Nanobody designs against the Cu(I)-responsive transcriptional regulator

Target, the Cu(I)-responsive transcriptional regulator: MNIGQAAKRSGISAKMIRYYEDIGLLPAAKRSDAGYRVYTDADIKTLSFIQHARELGFSSEQMKELLGLWLNSSRQSSEVKQLAEKHIQFLQQKIADMQHMLVILQQSVEQCAGNEQSDCQILKQIEQGVVPEQH

Starting nanobody, numbered sequentially along its chain: QVQLQESGGGSVQAGGSLRLSCVASGSISNIISTDWYRQAPGKQRELVAGIFISGRTEYGDFVKGRFTISRDNAKNTVYLQMDSLKPEDTAVYYCAAYVVDEYWDLYEYWGHGTQVTVSS

Predicted complex (target, then binder):
């Protein structure tokens, strides 16, 4: 299939597919006689795997390791388990940090009058250096 | 935020050559590739050439070895050398830069375009 069909089937843009080839996450596509890229069903499975691992929050470096294990039929399941357990610990810490930020903001909202006055505990909390990680 | 400025467009007779330049400025450290696109009136924008941060290049099928993309990292400039120009190459040529953030989200930044006109 061509790159447009691969993008439609995988839900990954053609530009990202080419980027994954450039950084070695996907093997370089073979060319048709007309010179355009040809992708296989195996390439679509690889793209789907990459997309699902990205959704779980794996970094690009971790992605290379994870994909290497997935493609290696001689892999030990302990290697996959160790990688996943390390990532679970990272995600648990992120959740705890977000829960802490949530509690701080909820308390600040409860203490804010929500009126026409300029005094607000929410702004004081942000001023003191507890700032949510969005921007 | 990435800003792109194209230059080098103009009028040329069929068989002639032009070199387009695209200078990038702003937050350019995360650019993963820089591409040239073209759009003729009433047609869809199409890929002419692209160069990835690795140096890997790709070309639209219609190029057939006539164009060469290259990059000068010291000047933050990507070039498109256009040889053996044909009247059908007449279009506005756009530079585009692509950035991937820490969440794997893809962002596109576009220049204003430069006109290339090839007379028979």
């Amino acid at each position: 299939m061509n790159i447009g069909q691969a993008a439609k089937r995988s839900g990954i843009s053609a530009k990202m597919i080419r980027y994954y080839e450039d950084i070695g996450l996907l093997p370089a596509a073979k060319r048709s006689d007309a010179g355009y890229r040809v992708y296989t069903d195996a390439d679509i499975k690889t793209l789907s795997f990459i997309q699902h691992a990205r959704e779980l929050g794996f970094s690009s470096e971790q992605m290379k390791e994870l994909l290497g294990l997935w493609l290696n039929s001689s892999r030990q399941s302990s290697e996959v388990k160790q990688l996943a357990e390390k990532h679970i610990q990272f995600l648990q810490q992120k959740i705890a940090d977000m829960q802490h930020m949530l509690v701080i903001l909820q308390q600040s909202v409860e203490q804010c009058a929500g009126n026409e006055q300029s005094d607000c505990q929410i702004l004081k909390q942000i001023e003191q250096g507890v700032v949510p990680e969005q921007h | 935020q990435v800003q792109l400025q194209e230059s080098g467009g103009g009028s040329v007779q069929a068989g002639g050559s032009l070199r387009l330049s695209c200078v990038a400025s702003g937050s350019i450290s995360n650019i993963i590739s820089t591409d040239w696109y073209r759009q003729a009136p009433g047609k869809q924008r199409e890929l002419v050439a692209g160069i990835f941060i690795s140096g890997r290049t790709e070309y639209g099928d219609f190029v057939k070895g006539r164009f060469t993309i290259s990059r000068d990292n010291a000047k933050n400039t990507v070039y498109l050398q256009m040889d053996s120009l044909k009247p059908e190459d007449t279009a506005v040529y756009y530079c585009a830069a692509y950035v991937v953030d820490e969440y794997w989200d893809l962002y596109e930044y576009w220049g204003h375009g430069t006109q290339v006109t090839v007379s028979s």

Every structure and binding outcome here is a computed prediction, and none has been measured.

Design 1. Y98E/Y103I/W104M changes the nanobody's CDR3, where Tyr98 rests on target Lys15 and Tyr103 grazes target Arg54. Trp104 lies against target Tyr20, Leu25, Arg54 and Ser60, and its backbone hydrogen-bonds to that arginine. Computed binding goes down sharply from the starting design. No reliable pose emerges, so the new contacts are unknown. Removing three aromatic rings at once may cost too much packing.

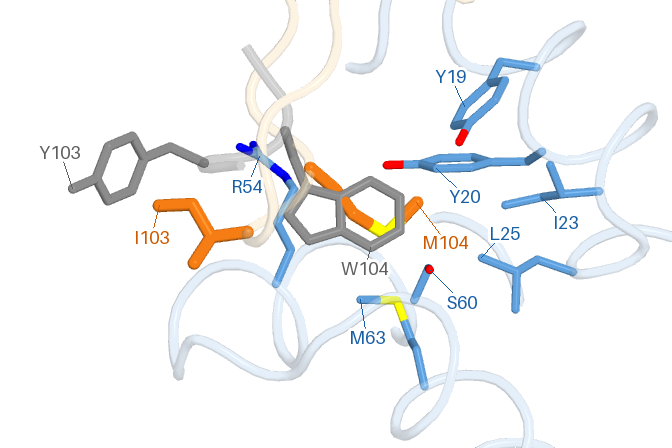
W104M and Y103I near target Tyr20, Leu25, Arg54 and Ser60, with old side chains in gray, new ones in orange and target residues in blue. Here and below, any dashes link polar atoms that lie close in one sampled model; the text follows the consensus of the predictions, so the two can differ.

Design 2. E58D/Y98W shortens Glu58 in CDR2, which forms salt bridges with target Arg18 and Arg37, and enlarges the ring that rests on target Lys15. Computed binding holds about level, and the starting design stays. Asp58 keeps both salt bridges and Trp98 still meets the lysine, so preserving the charge and the aromatic face appears to be enough.

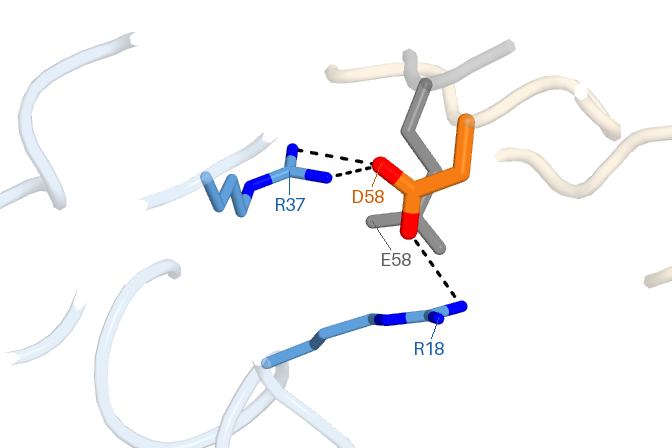
E58D beside target Arg18 and Arg37.

Design 3. S33G/F52W/E58R replaces Ser33 in CDR1, which hydrogen-bonds to target Lys15, and Phe52 in CDR2, which lies across target Arg18, Tyr19 and Asp22. It also reverses the charge of Glu58. The set is predicted to diminish binding severely, and the nanobody cannot be placed with confidence. Repulsion between Arg58 and target Arg18 and Arg37 is plausible, though the lost hydroxyl or the bulkier ring could also contribute.

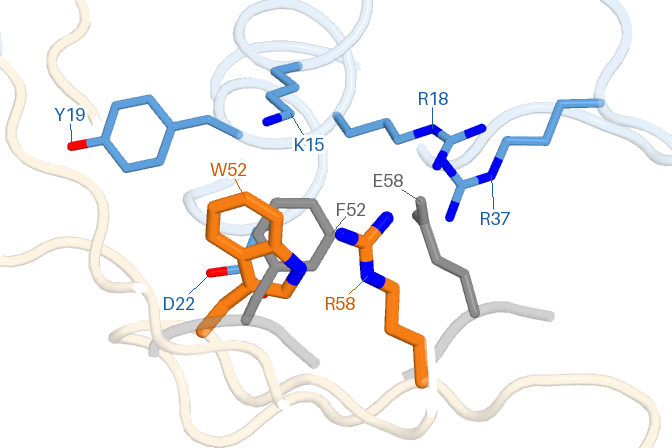
F52W and E58R with target Lys15, Arg18, Tyr19, Asp22 and Arg37.

Design 4. S33L/S54F/V100P alters all three binding loops. Ser33 and Ser54 hydrogen-bond to target Lys15 and Asp22 respectively, while Val100 sits against target Met16 and Tyr19. Computed binding goes down steeply, with no dependable pose. Large nonpolar side chains cannot replace the serines' hydrogen bonds, and proline may distort CDR3, but these effects cannot be separated.

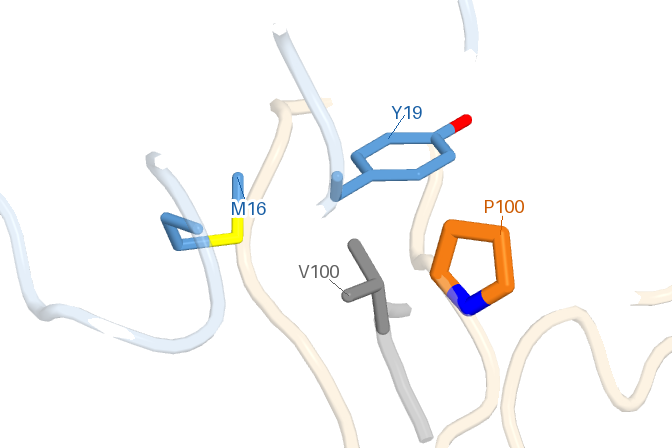
V100P next to target Met16 and Tyr19.

Design 5. W104L/D105N puts a smaller hydrophobic residue where Trp104 meets target Tyr20, Leu25, Arg54 and Ser60, and neutralizes Asp105, which forms a salt bridge with that arginine. Computed binding goes up, making this the best design so far. Leu104 gives up target Leu25, reaches target Met63 and keeps its backbone bond. Asn105 holds target Arg54 through a hydrogen bond, while neighboring Tyr103 gains a backbone bond to it and a contact with target Phe58. The pair may let the loop settle more closely against the target.

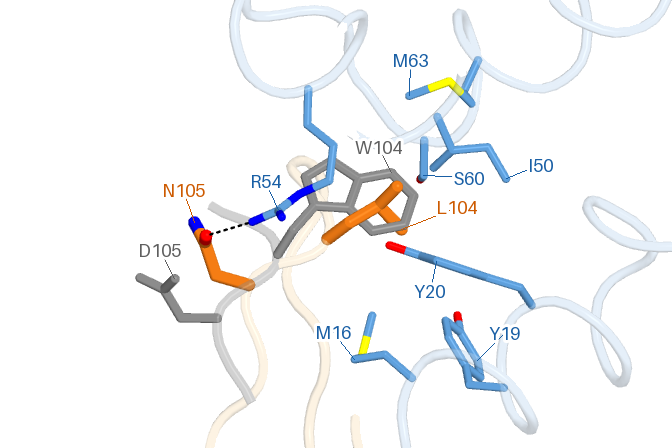
W104L and D105N among target Tyr20, Arg54, Ser60 and Met63.

Design 6. I32T/D35Y/Y103R builds on design 5. There, Ile32 touches target Tyr19, Asp35 pairs with target Lys15, and Tyr103 lies along target Gly57, Phe58 and Ser59. These substitutions are predicted to diminish binding greatly and yield no trustworthy pose. Losing a salt bridge while making two packing residues more polar may be more than the interface tolerates.

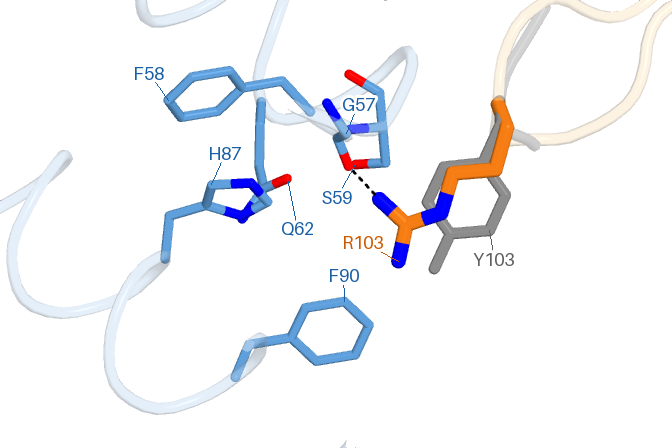
Y103R near target Gly57, Phe58, Ser59 and Phe90.

Design 7. I32V/Y103E/L106Y trims Ile32 beside target Tyr19, places an acid where Tyr103 covers target Gly57 to Ser59, and enlarges Leu106, which contacts target Lys15 and Met16. Computed binding goes down a long way from design 5, and the placement is again unresolved. A carboxylate seems a poor substitute for a ring next to target Phe58, although crowding at binder position 106 is also possible.

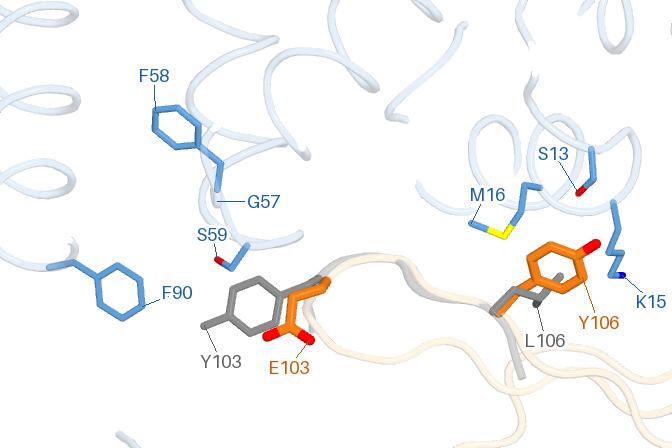
Y103E and L106Y with target Lys15, Met16, Gly57, Phe58 and Ser59.

Design 8. I28T/R56S/E58D also starts from design 5. Ile28 has no lasting target contact. Arg56 forms a salt bridge with target Glu21 but sits near the like charge of target Arg37, and Glu58 pairs with target Arg18. The combination is predicted to boost binding and becomes the best design so far. Ser56 hydrogen-bonds to target Arg18, Asp58 bridges to both arginines, and Thr28 stays out of contact. Since E58D brought no evident gain in design 2, relief of repulsion at binder position 56 is an attractive explanation, but it is not tested alone.

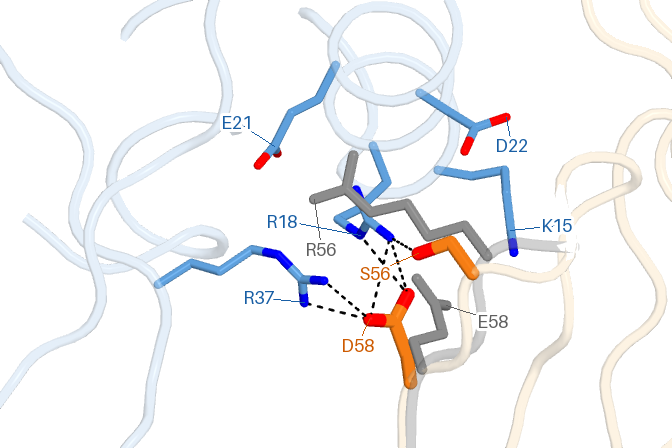
R56S and E58D near target Arg18, Glu21, Asp22 and Arg37.

Design 9. S33N/L106D replaces Ser33, hydrogen-bonded to target Lys15, and Leu106, which leans on target Lys15 and Met16. Relative to design 8, computed binding goes down. Asn33 keeps the hydrogen bond, but Asp106 touches only the methionine and forms no salt bridge. Elsewhere, Phe52 loses target Tyr19 and Asp22, and Asp58 loses target Arg37, suggesting a shift that loosens CDR2.

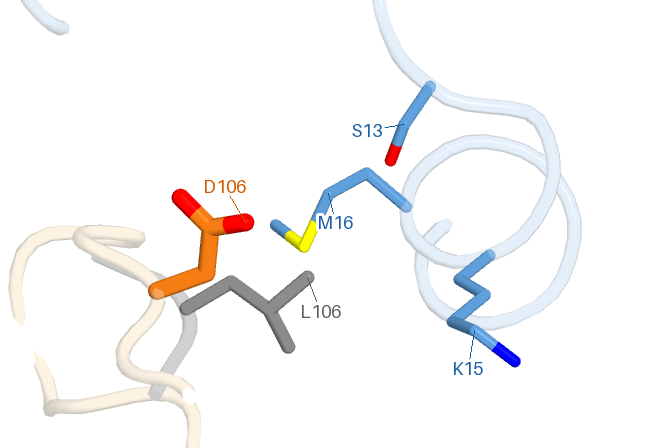
L106D beside target Ser13, Lys15 and Met16.

Design 10. S33T/Y103F/L104A adds a methyl group to Ser33 at target Lys15 and removes the hydroxyl from Tyr103, which now spans target Gly57, Phe58, Ser59 and Phe90. It also truncates Leu104, seated among target Tyr20, Arg54, Ser60 and Met63. Together they are predicted to diminish binding. Thr33 touches the lysine without a hydrogen bond. Phe103 and Ala104 keep their backbone bonds to target Arg54 but shed most of their packing, and CDR2 loses contacts too. Those backbone bonds appear unable to make up for the missing side-chain contact.

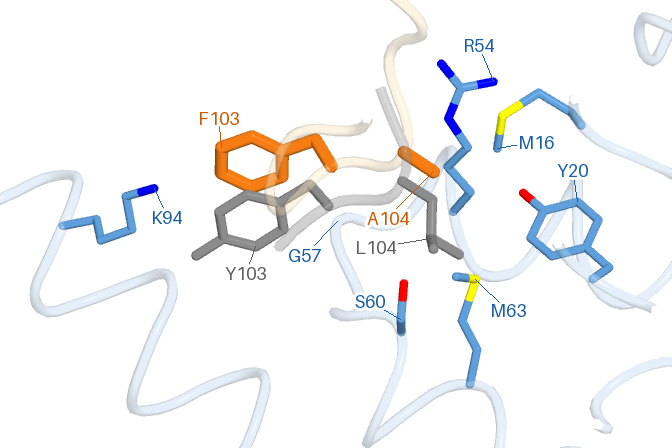
L104A and Y103F with target Tyr20, Arg54, Gly57, Ser60 and Met63.

Design 11. F52V/Y98F/E102Y shrinks Phe52, which in design 8 covers target Lys15, Arg18, Tyr19 and Asp22. It also changes Tyr98, on target Lys15, and Glu102, whose backbone hydrogen-bonds to target Ser60. Computed binding goes down heavily. Phe98 keeps its contact, and Tyr102 retains a backbone bond and adds a hydrogen bond to target Ser59. Val52, however, scarcely reaches target Asp22, while Ser56 and Tyr103 also lose contacts. The missing ring over the target helix is the likeliest cause.

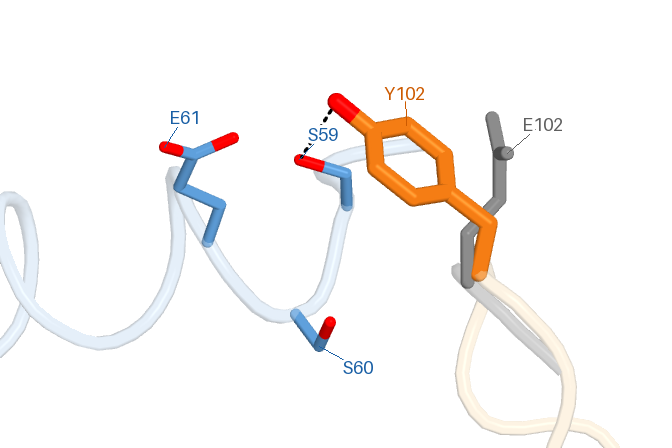
E102Y next to target Ser59, Ser60 and Glu61.

Design 12. T57D/D58Y/Y103K changes Thr57, which only brushes target Arg37, and Asp58, paired with target Arg18 and Arg37. It also replaces the Tyr103 ring on target Gly57 to Ser59 and Phe90. The result is predicted to diminish binding substantially. Tyr58 lies on target Arg18 and hydrogen-bonds to target Lys15, but the salt bridges are gone, and Asp57 makes no steady contact to replace them. Lys103 keeps only its backbone bond. Both ends of the interface probably suffer.

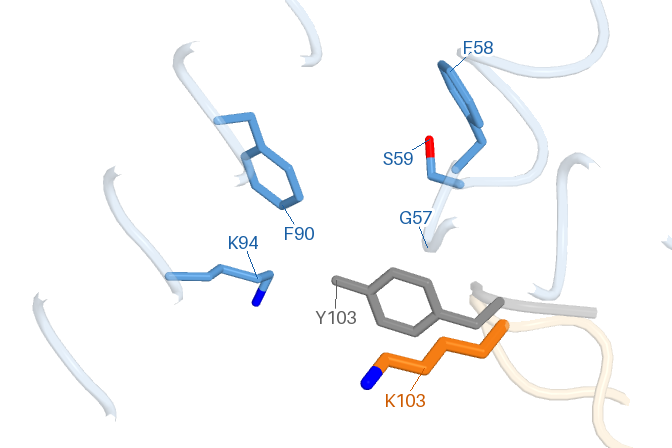
Y103K near target Gly57, Phe58, Ser59, Phe90 and Lys94.

Design 13. V99T/L106D changes Val99, which has no persistent target contact, and Leu106, against target Lys15 and Met16. Computed binding goes down, and design 8 remains the best design so far. Thr99 stays clear of the target, Asp106 touches only the methionine, and the same CDR2 contacts vanish as in design 9. This points to the shared aspartate, which in this setting gives up packing without gaining a charged partner.

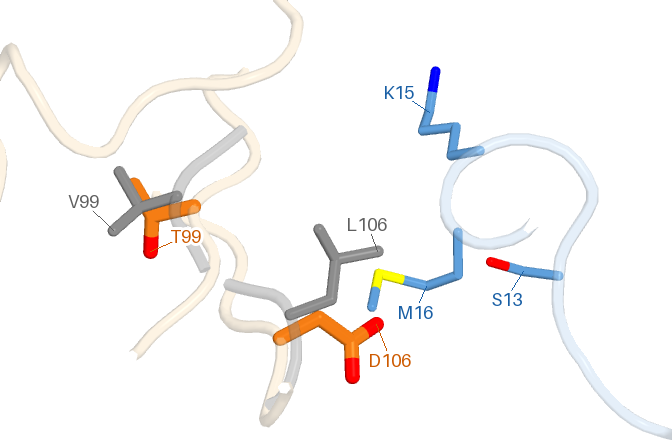
L106D and V99T with target Ser13, Lys15 and Met16.

Design 14. S56N/L104Y alters Ser56, hydrogen-bonded to target Arg18, and puts a ring where Leu104 meets target Tyr20, Arg54, Ser60 and Met63. Computed binding is essentially unchanged, so design 8 is kept. Asn56 bonds to target Asp22 instead, and Tyr104 additionally reaches target Met16, Tyr19, Ile23 and Leu25. The site evidently has room for a ring, but the contacts do not explain why wider coverage brings no net gain.

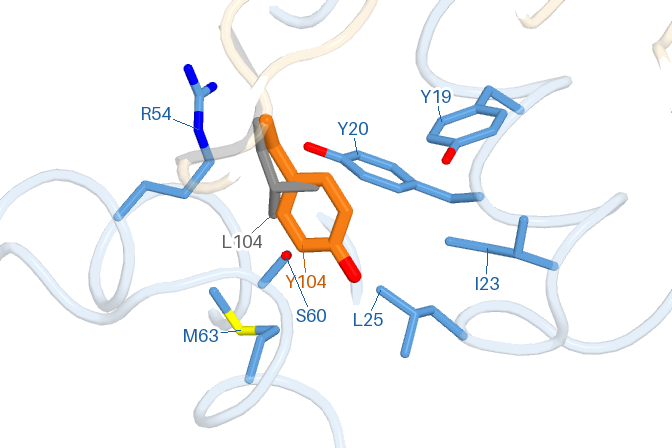
L104Y among target Tyr19, Tyr20, Ile23, Leu25, Arg54, Ser60 and Met63.

Design 15. I31R/S33N/L106D combines the substitutions of design 9, at residues that contact target Lys15 and Met16, with one at Ile31, a CDR1 residue with no steady contact. Computed binding goes up from design 8, giving a new best design so far. Asp106 now forms a salt bridge with target Lys15, Asp35 switches from that lysine to target Arg18, and Asn33 takes over from Ile32 on target Tyr19. Ser56 bonds to target Asp22, and framework Leu47 meets target Arg18. I31R is the only difference from design 9, yet Arg31 makes no stable contact itself. It presumably acts indirectly, perhaps through loop shape or charge, allowing the acids to find new partners.

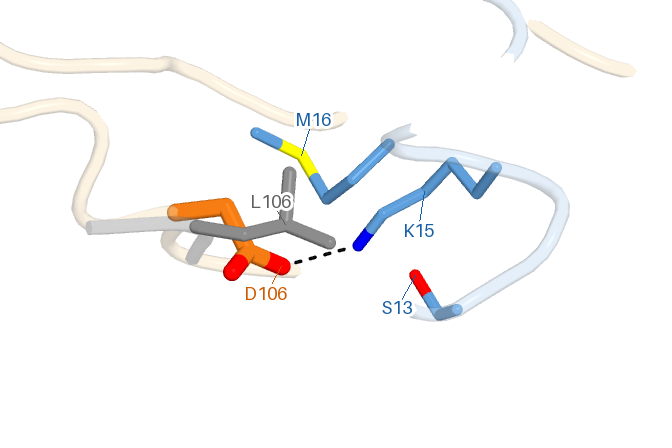
L106D with target Ser13, Lys15 and Met16.

Design 16. D58R/E102Y/D106I removes three acids from design 15. Asp58 pairs with target Arg18 and Arg37, Glu102 bonds through its backbone to target Ser60, and Asp106 pairs with target Lys15 while touching target Met16. The change is predicted to diminish binding drastically, and no credible pose is found. As in design 3, an arginine at binder position 58 would face a basic patch, and here the salt bridge to the lysine is forfeited as well.

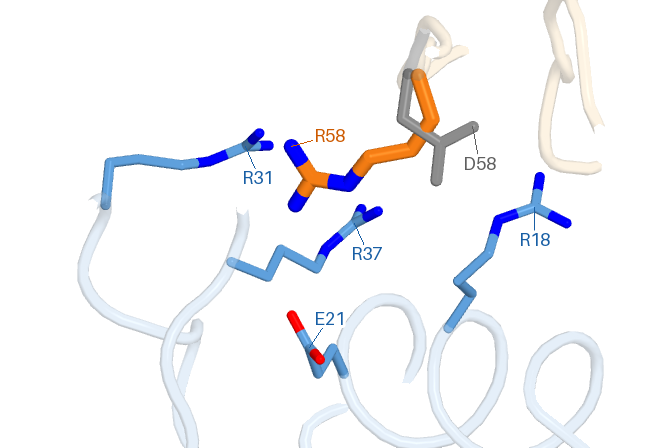
D58R laid onto the earlier design's pose, near target Arg18, Glu21, Arg31 and Arg37.

The overall best is design 15, which carries I28T/I31R/S33N/R56S/E58D/W104L/D105N/L106D. Its computed binding is far above that of the start, and its interface is predicted with moderate confidence.

Final sequence: QVQLQESGGGSVQAGGSLRLSCVASGSTSNRINTDWYRQAPGKQRELVAGIFISGSTDYGDFVKGRFTISRDNAKNTVYLQMDSLKPEDTAVYYCAAYVVDEYLNDYEYWGHGTQVTVSS

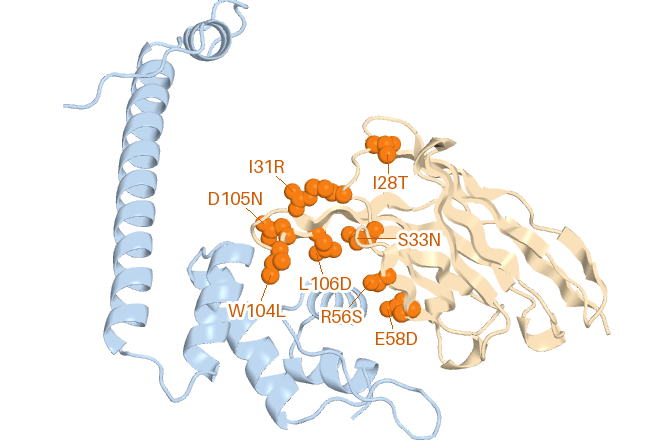
The whole final complex, with the target in pale blue, the binder in pale orange and side chains that differ from the start as orange spheres.

The predictions favor a binder that meets the target's Lys15, Arg18 and Arg37 with acids. Binder position 58 suits Asp or Glu, supported by Asp35 at target Arg18 and by Asp106 and Glu108 at target Lys15. Asp106 is favored only in the design that also has Arg31 and Asn33; otherwise leucine looks safer. Along the same target helix, the predictions favor Phe52 across Arg18, Tyr19 and Asp22, an aromatic residue at binder position 98, and Val100 against target Met16 and Tyr19. Small polar side chains at binder positions 54 and 56 supply hydrogen bonds to target Asp22.

At the other end, the favored CDR3 bonds through its backbone to target Arg54 and Ser60, with Asn105 adding a side-chain bond to the arginine. It keeps Tyr103 along target Gly57 to Ser59 and fills the site by target Tyr20 and Met63 with leucine or tyrosine at binder position 104. The predictions argue against positive charge facing the target's arginines, small residues at binder positions 52 and 104, and replacing Tyr103, especially with a charged residue. Because every design changes several residues together, these are patterns across designs and remain uncertain for any single substitution.